Target, bacterial phosphopantetheine adenylyltransferase: MHDIPDTSIIERQPPQPRVALYPGTFDPITNGHLDIIERGLQLFDRIIVTIAINIQKTPLFSLEERCAMIQECFKHSDRITVGYTEGLIVDYARQQNAEVIIRGLRAVSDFDYEFQLALMNRRLERSVETVFFMTGFRWIYISSSGIKNAARCQGKITGLVPKHVEQALQNKFI

Starting design, a 72-residue minibinder: DAIEEIRRRMREFQRAAQNFAQDINKENAEKLKRAAERLYQVLKDNPDDERYLKAAERFYRIVLEQAEKALQ

Co-folded model of the target and the binder:
């Protein structure tokens, strides 16, 4: 009978793949979102881009449309998957074995809100951490709602969203 | 039980915040403020320790401020 396991090698084994969750409404996905995802892949092996469903409100794009738009962005990658949830993001992260929630920060004032939210999420699920990325200067002033408003008013949105998203927005506001 | 009530109020807040972010208007701002208030009350009624209570109060104040600023 073997009496003692050899524990001397445990700390030298490769770590488990690092999986992060990137939640948002993605209605639609923007170039600001893509920037965060691409930078996240520098730190994490896989990212689950997670659509947060709100059944009390009708989004501009259906869940299927939003999933498809995100999938098109990453069709040549096996490190990005698309998920969705109606529940709390921390619960979904746990269910998907994601250790980290990624959040983007656009300005210093966003940090206070996101910091307090991260503290509350940690109270609910201590095994899930939140990591913040500062939004790149190019994207600091864009949001899905701002882009939708510009498109609704026939404003210029080129360069703010992927090309296929731009087409989808134009088609919605014929 | 307290944790489950907190989870419930967090879900309500999450939905209200998403609605407000999607469509910034007065009606959605009021719904967000009410959801934040209900969340704050359940956290206040079920304190883990004083640090979390202070965080909950600060979060509530931030939500109120951001909602008003966004309407301007």
């Amino acid at each position: 009978m073997h009496d003692i396991p050899d524990t001397s090698i445990i700390e030298r084994q490769p770590p488990q793949p690092r999986v992060a969750l990137y939640p948002g409404t993605f209605d639609p996905i923007t170039n600001g979102h893509l920037d965060i995802i691409e930078r996240g892949l520098q730190l994490f092996d896989r990212i689950i881009v997670t659509i947060a469903i709100n059944i009390q409100k009708t989004p501009l794009f259906s869940l299927e449309e939003r999933c498809a738009m995100i999938q098109e962005c990453f069709k040549h990658s096996d490190r990005i998957t698309v998920g969705y949830t109606e529940g709390l993001i921390v619960d979904y992260a746990r269910q998907q074995n994601a250790e980290v929630i990624i959040r983007g920060l656009r300005a210093v004032s966003d940090f206070d809100y996101e910091f307090q939210l991260a503290l509350m999420n940690r109270r609910l699920e201590r095994s899930v951490e939140t990591v913040f990325f500062m939004t790149g200067f190019r994207w600091i002033y864009i949001s899905s709602s701002g882009i939708k408003n510009a498109a609704r008013c026939q404003g210029k949105i080129t360069g703010l969203v992927p090309k296929h998203v731009e087409q989808a927005l134009q088609n919605k506001f014929i | 039980d307290a944790i489950e009530e907190i989870r419930r109020r967090m879900r309500e807040f999450q939905r209200a915040a998403q609605n407000f972010a999607q469509d910034i208007n007065k009606e959605n701002a009021e719904k967000l403020k009410r959801a934040a208030e209900r969340l704050y009350q359940v956290l206040k009624d079920n304190p883990d320790d004083e640090r979390y209570l202070k965080a909950a109060e600060r979060f509530y104040r931030i939500v109120l401020e951001q909602a008003e600023k966004a309407l301007q």

The site centred on a target helix running from Asp112 to Leu124. Its Tyr113, Leu117, Met120 and Leu124 offered a largely hydrophobic surface, edged by Asp112, Gln116 and Arg123. The binder's third helix lay against this stretch, and its second helix contributed Leu39. Its first helix shared the surface and also reached the target's Leu88 and Asp91, along with the polar loop residues Thr25, Asn54 and Lys57.

All structures and effects on binding described here were computed with a model, and none was measured. Each variant was made from the best design so far, called the template, and compared with it.

The first variant, N46D, ranked about level with the starting design. Asn46, in the loop between the binder's second and third helices, had made a backbone hydrogen bond to target Arg123. The aspartate formed a salt bridge with the same arginine instead. Trading one polar link for another brought no evident advantage, and the starting design remained the template.

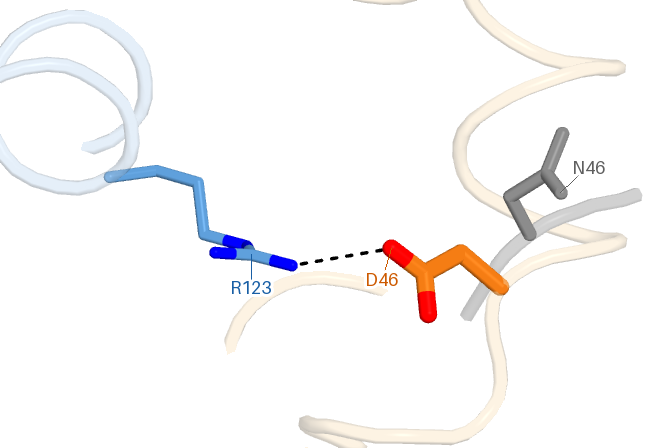
N46D beside target Arg123, with the old side chain in gray, the new one in orange and the target residue in blue. Throughout, dashed lines are the polar contacts of just the one model drawn; the text goes by what most predictions agree on, which may be fewer bonds.

F59L, in the third helix, gave a far better predicted binder. Phe59 had rested against target Tyr113, Gln116, Leu117 and Met120, whereas the smaller leucine reached only Tyr113 and Gln116. Elsewhere, binder Leu43 came against target Met120 and binder Gln14 gained a hydrogen bond to the backbone of target Ile89, while binder Asn46 lost its bond to Arg123. The ring may have been too bulky here, keeping the rest of the binder from settling onto the target. This variant became the template.

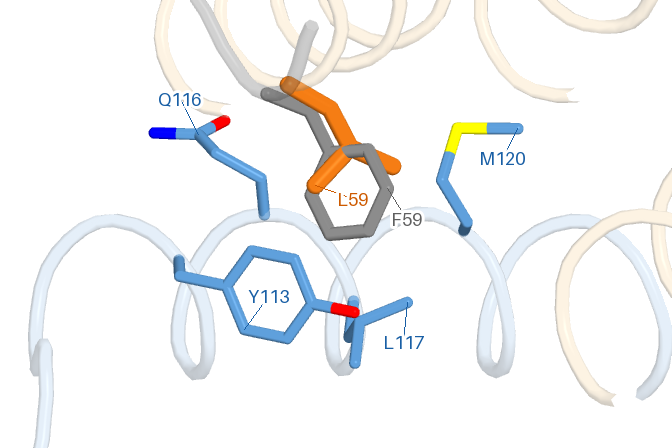
F59L with target Tyr113, Gln116, Leu117 and Met120.

With Q14L, in the first helix, the design ranked higher. The glutamine had touched target Leu88 and hydrogen-bonded to the backbone of Gly87 and Ile89. Leucine gave these up and met target Leu117, which binder position 59 no longer reached. Binder Gln18 and Gln22 gained contact with target Asn54 and Lys57, respectively, and the Asn46 backbone bond returned. Covering a hydrophobic residue was plausibly worth more than hydrogen bonds that must compete with water. Leu14 was carried forward.

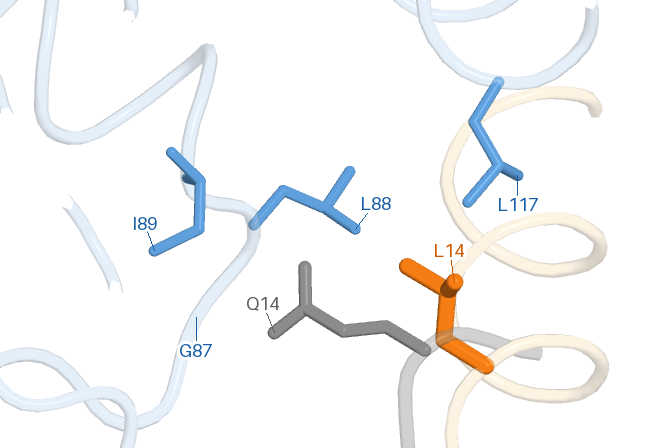
Q14L with target Gly87, Leu88, Ile89 and Leu117.

The neighbouring replacement R15N ranked far lower. Arg15 had only grazed target Gln56, while the asparagine lay against target Asn54 and made a backbone hydrogen bond to it. Around it, binder Gln18 moved from target Asn54 to Thr25, binder Asn19 lost its hydrogen bond to Gln56, and binder Arg11 left Leu88. These disturbances along the first helix may have outweighed the new bond. The template kept Arg15.

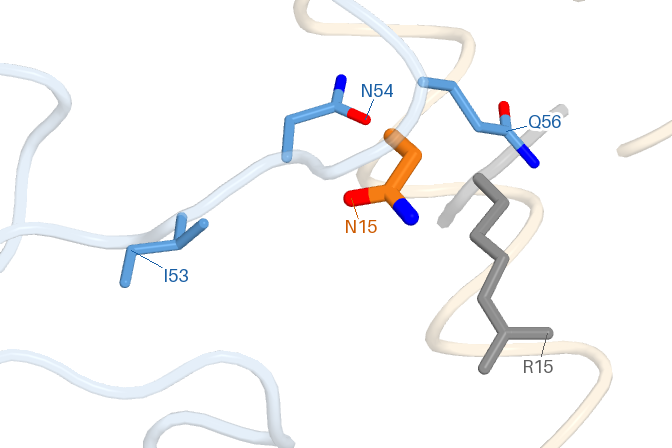
R15N near target Ile53, Asn54 and Gln56.

Y52M and Q66E, made together in the third helix, produced a much poorer predicted binder. Tyr52 had spanned target Leu119, Arg122 and Arg123, and methionine held only Arg123. Position 66 had no lasting contact with the target as either glutamine or glutamate. Binder Arg7 gained a salt bridge to target Glu125, but binder Met10 and Ala56 parted from target Leu124 and Met120, respectively. Thinner hydrophobic packing could explain the drop, although the two replacements were not separated. Neither was kept.

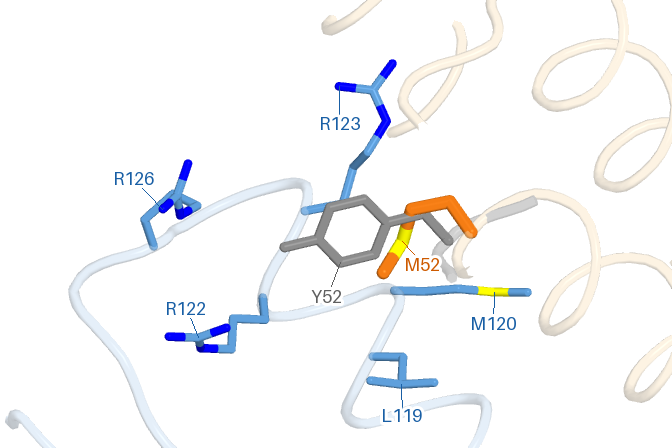
Y52M with target Leu119, Met120, Arg122, Arg123 and Arg126.

The pair I6M and L32Y ranked higher than the template. In the first helix, Ile6 had touched only target Leu124, and the longer, unbranched methionine extended to Met120 and Arg123 as well. In the second helix, Leu32 had made no stable contact with the target, and tyrosine just brushed target Tyr113. Some contacts lapsed, including those of binder Arg7 with target Leu124 and binder Tyr52 with target Leu119. The wider reach of Met6 was the most visible gain, but Tyr32 could also have contributed. Both went into the template.

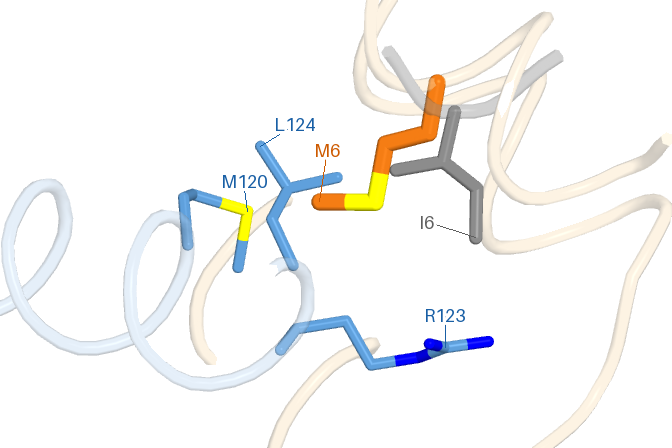
I6M with target Met120, Arg123 and Leu124.

A variant combining L39V with the reversion L59F was a poorer predicted binder. Leu39 had sat against target Met120, which the shorter valine scarcely reached. Phe59 again added target Leu117 and Met120 to the contacts that leucine made. In the binder's first helix, however, Phe13 lost target Tyr113, Leu14 lost target Leu117 and Asn19 lost its hydrogen bond to target Asn54. The ring may have displaced its neighbours, though the valine's share was unknown. The template was unchanged.

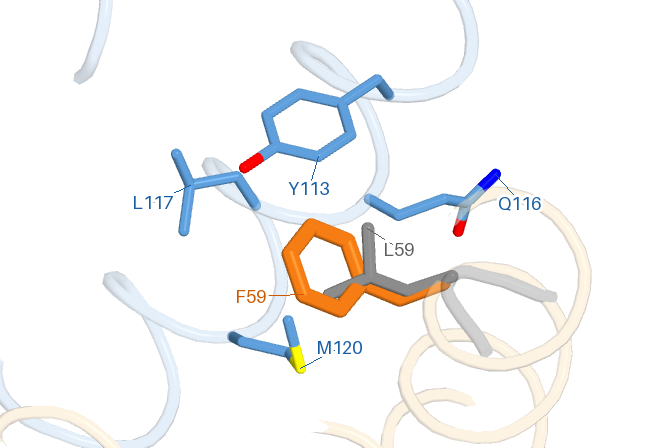
L59F, from the variant also carrying L39V, with target Tyr113, Gln116, Leu117 and Met120.

L43F, in the second helix, left the ranking essentially where it was. Leu43 had contacted target Met120, and phenylalanine contacted both Met120 and Arg123. Binder Tyr52 regained target Leu119 and Arg122, but binder Met6 came off Met120. The larger side chain seemed to redistribute the packing around that methionine without improving it, and Leu43 stayed.

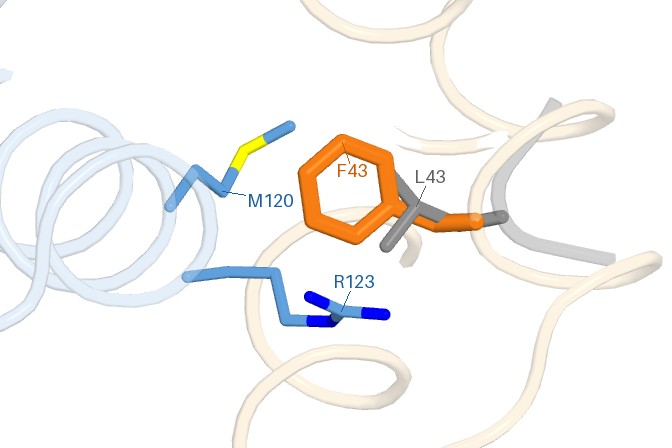
L43F with target Met120 and Arg123.

Made alone, L59F ranked far lower. As before, the ring added target Leu117 and Met120 to Tyr113 and Gln116, and this time binder Ala56 lost its contact with Met120. The result mirrored the earlier gain from F59L: phenylalanine touched more of the target, yet leucine apparently fitted better. It also showed that L39V was not needed for a decline. The shorter valine may even have relieved some crowding, since the paired variant fell less. Leu59 was retained.

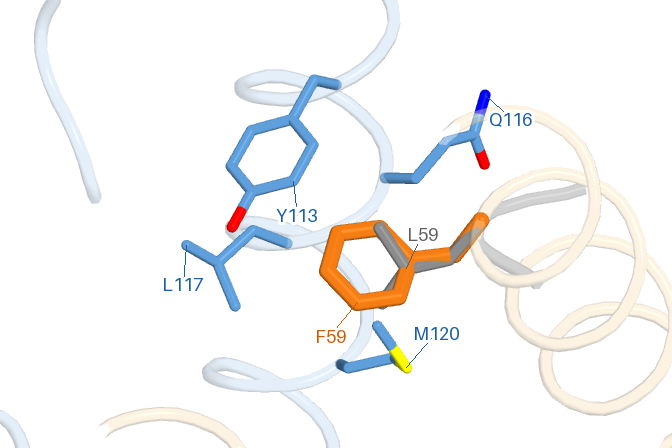
L59F as a single replacement, with target Tyr113, Gln116, Leu117 and Met120.

The charge reversal D48K, in the binder loop before the third helix, ranked on a par with the template. Asp48 had lain against target Arg123 and formed a salt bridge with it, whereas lysine made only glancing contact. Binder Leu43 also lost target Met120, while binder Arg7 regained target Leu124. Taken with N46D, this suggested that a salt bridge from this loop to Arg123 mattered little, perhaps because water screens it. The replacement was not adopted.

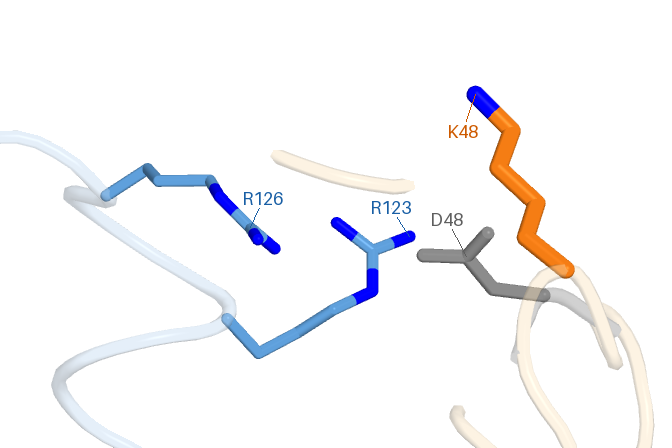
D48K near target Arg123 and Arg126.

F13I, in the first helix, made a far poorer predicted binder. Phe13 had leaned on target Tyr113, but isoleucine found no consistent partner on the target and the binder shifted position. Binder Met6 lost target Met120, Arg123 and Leu124. New contacts from binder Arg11 to target Asp91 and Leu124, and from binder Leu14 to target Leu88, did not compensate. The ring probably helped set the binder's orientation in a way that a shorter, β-branched side chain could not. The variant was dropped.

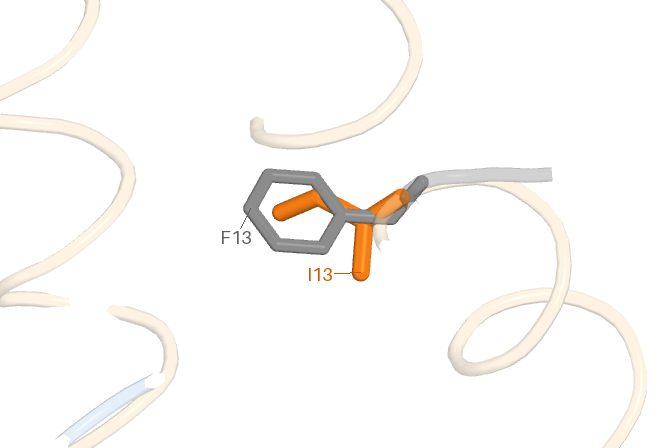
F13I, with the old binder laid onto the new pose and no target residue close enough to be drawn.

A larger ring at the same position, F13W, ranked lower, though less severely. Tryptophan preserved the contact with target Tyr113 and added Leu117, and nothing was lost elsewhere, so the contacts did not explain the decline. Together, the two replacements suggested that this position suited an aromatic ring of about phenylalanine's size. Phe13 remained in the template.

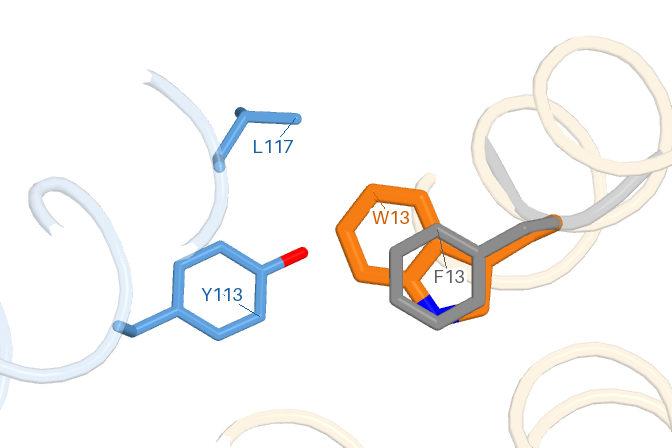
F13W with target Tyr113 and Leu117.

When R15N was combined with I62K, the variant ranked lower. Position 15 again exchanged target Gln56 for Asn54. In the third helix, Ile62 had rested on target Asp112 and Tyr113; lysine kept Tyr113, left Asp112 and formed a salt bridge with target Asp110. Binder Tyr32 also gained a hydrogen bond to Tyr113. Because R15N alone had caused a large drop on an earlier template, it could have accounted for this one, and the effect of Lys62 stayed unresolved. Neither replacement was carried forward.

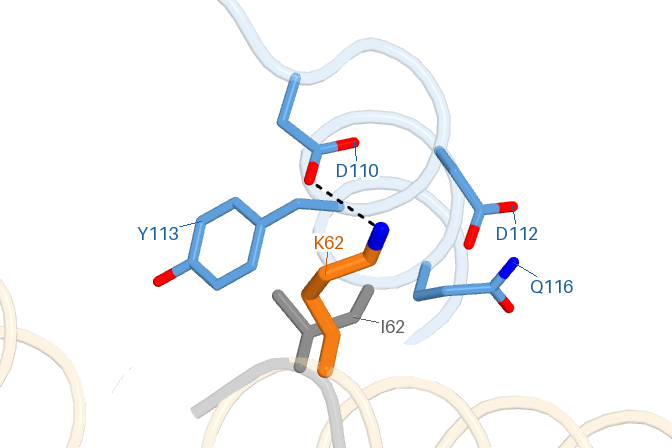
I62K with target Asp110, Asp112, Tyr113 and Gln116.

Y52S made no appreciable difference to the ranking. In this template Tyr52 touched only target Arg123, and serine did the same. Binder Asp49 gained packing and a salt bridge with that arginine as binder Asp48 ceased to pack against it, and binder Ala56 lost target Met120. The ring therefore seemed dispensable here, which cautioned against blaming the earlier Y52M and Q66E result simply on its removal. The template kept Tyr52.

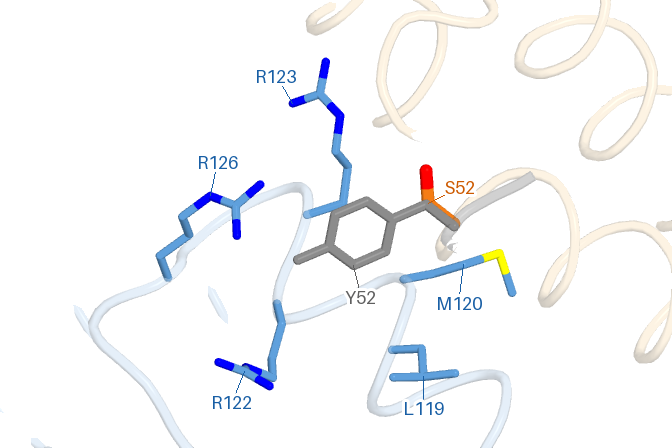
Y52S with target Leu119, Met120, Arg122, Arg123 and Arg126.

M10Q together with Y52H gave a much poorer predicted binder. In the first helix, Met10 had bridged target Leu88, Met120 and Leu124. Glutamine held on to Leu88 and hydrogen-bonded to target Asn121, but gave up the others, and binder Met6 and Leu43 also withdrew from Met120. His52 touched target Arg123 as tyrosine had. Since position 52 had tolerated serine, a polar amide in the hydrophobic cluster was the likelier cause, although M10Q was never tried alone. Both replacements were discarded.

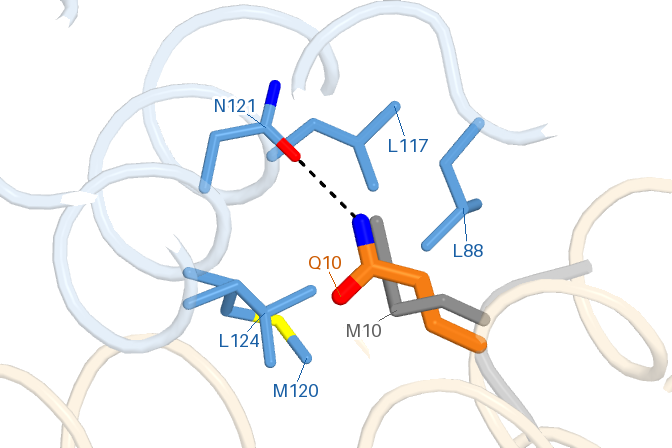
M10Q with target Leu88, Leu117, Met120, Asn121 and Leu124.

The best design overall carried I6M, Q14L, L32Y and F59L. It ranked far higher than the starting design, and its interface was predicted with confidence.

Final design: DAIEEMRRRMREFLRAAQNFAQDINKENAEKYKRAAERLYQVLKDNPDDERYLKAAERLYRIVLEQAEKALQ

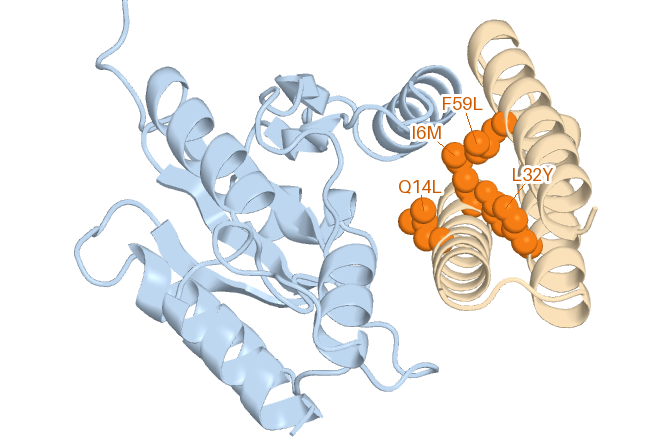
The whole final complex, with the target in pale blue, the binder in pale orange and the side chains that differ from the start as orange spheres.

For this target, the predictions favored a binder that covers the hydrophobic surface of Tyr113, Leu117, Met120, Leu124 and nearby Leu88 with nonpolar side chains of well-matched size. The clearest preferences in the binder were leucine at 59 against target Tyr113 and Gln116, phenylalanine at 13 against Tyr113, and leucine at 14 against Leu117. Binder Met6, Met10 and Leu39 surrounded target Met120, though their support came from paired replacements, with Met6 arriving alongside Tyr32. At the polar edge, arginine was favored over asparagine at binder position 15, where neighbouring Gln18 and Asn19 hydrogen-bonded to the target loop carrying Asn54 and Gln56.

Binder position 43 accepted leucine or phenylalanine, position 52 tolerated serine, and salt bridges from positions 46 or 48 to target Arg123 made little difference. The predictions argued against phenylalanine at 59, isoleucine or tryptophan at 13, and probably a polar residue at 10. They favored side chains that let their neighbours stay seated on the target over those that merely added contacts of their own.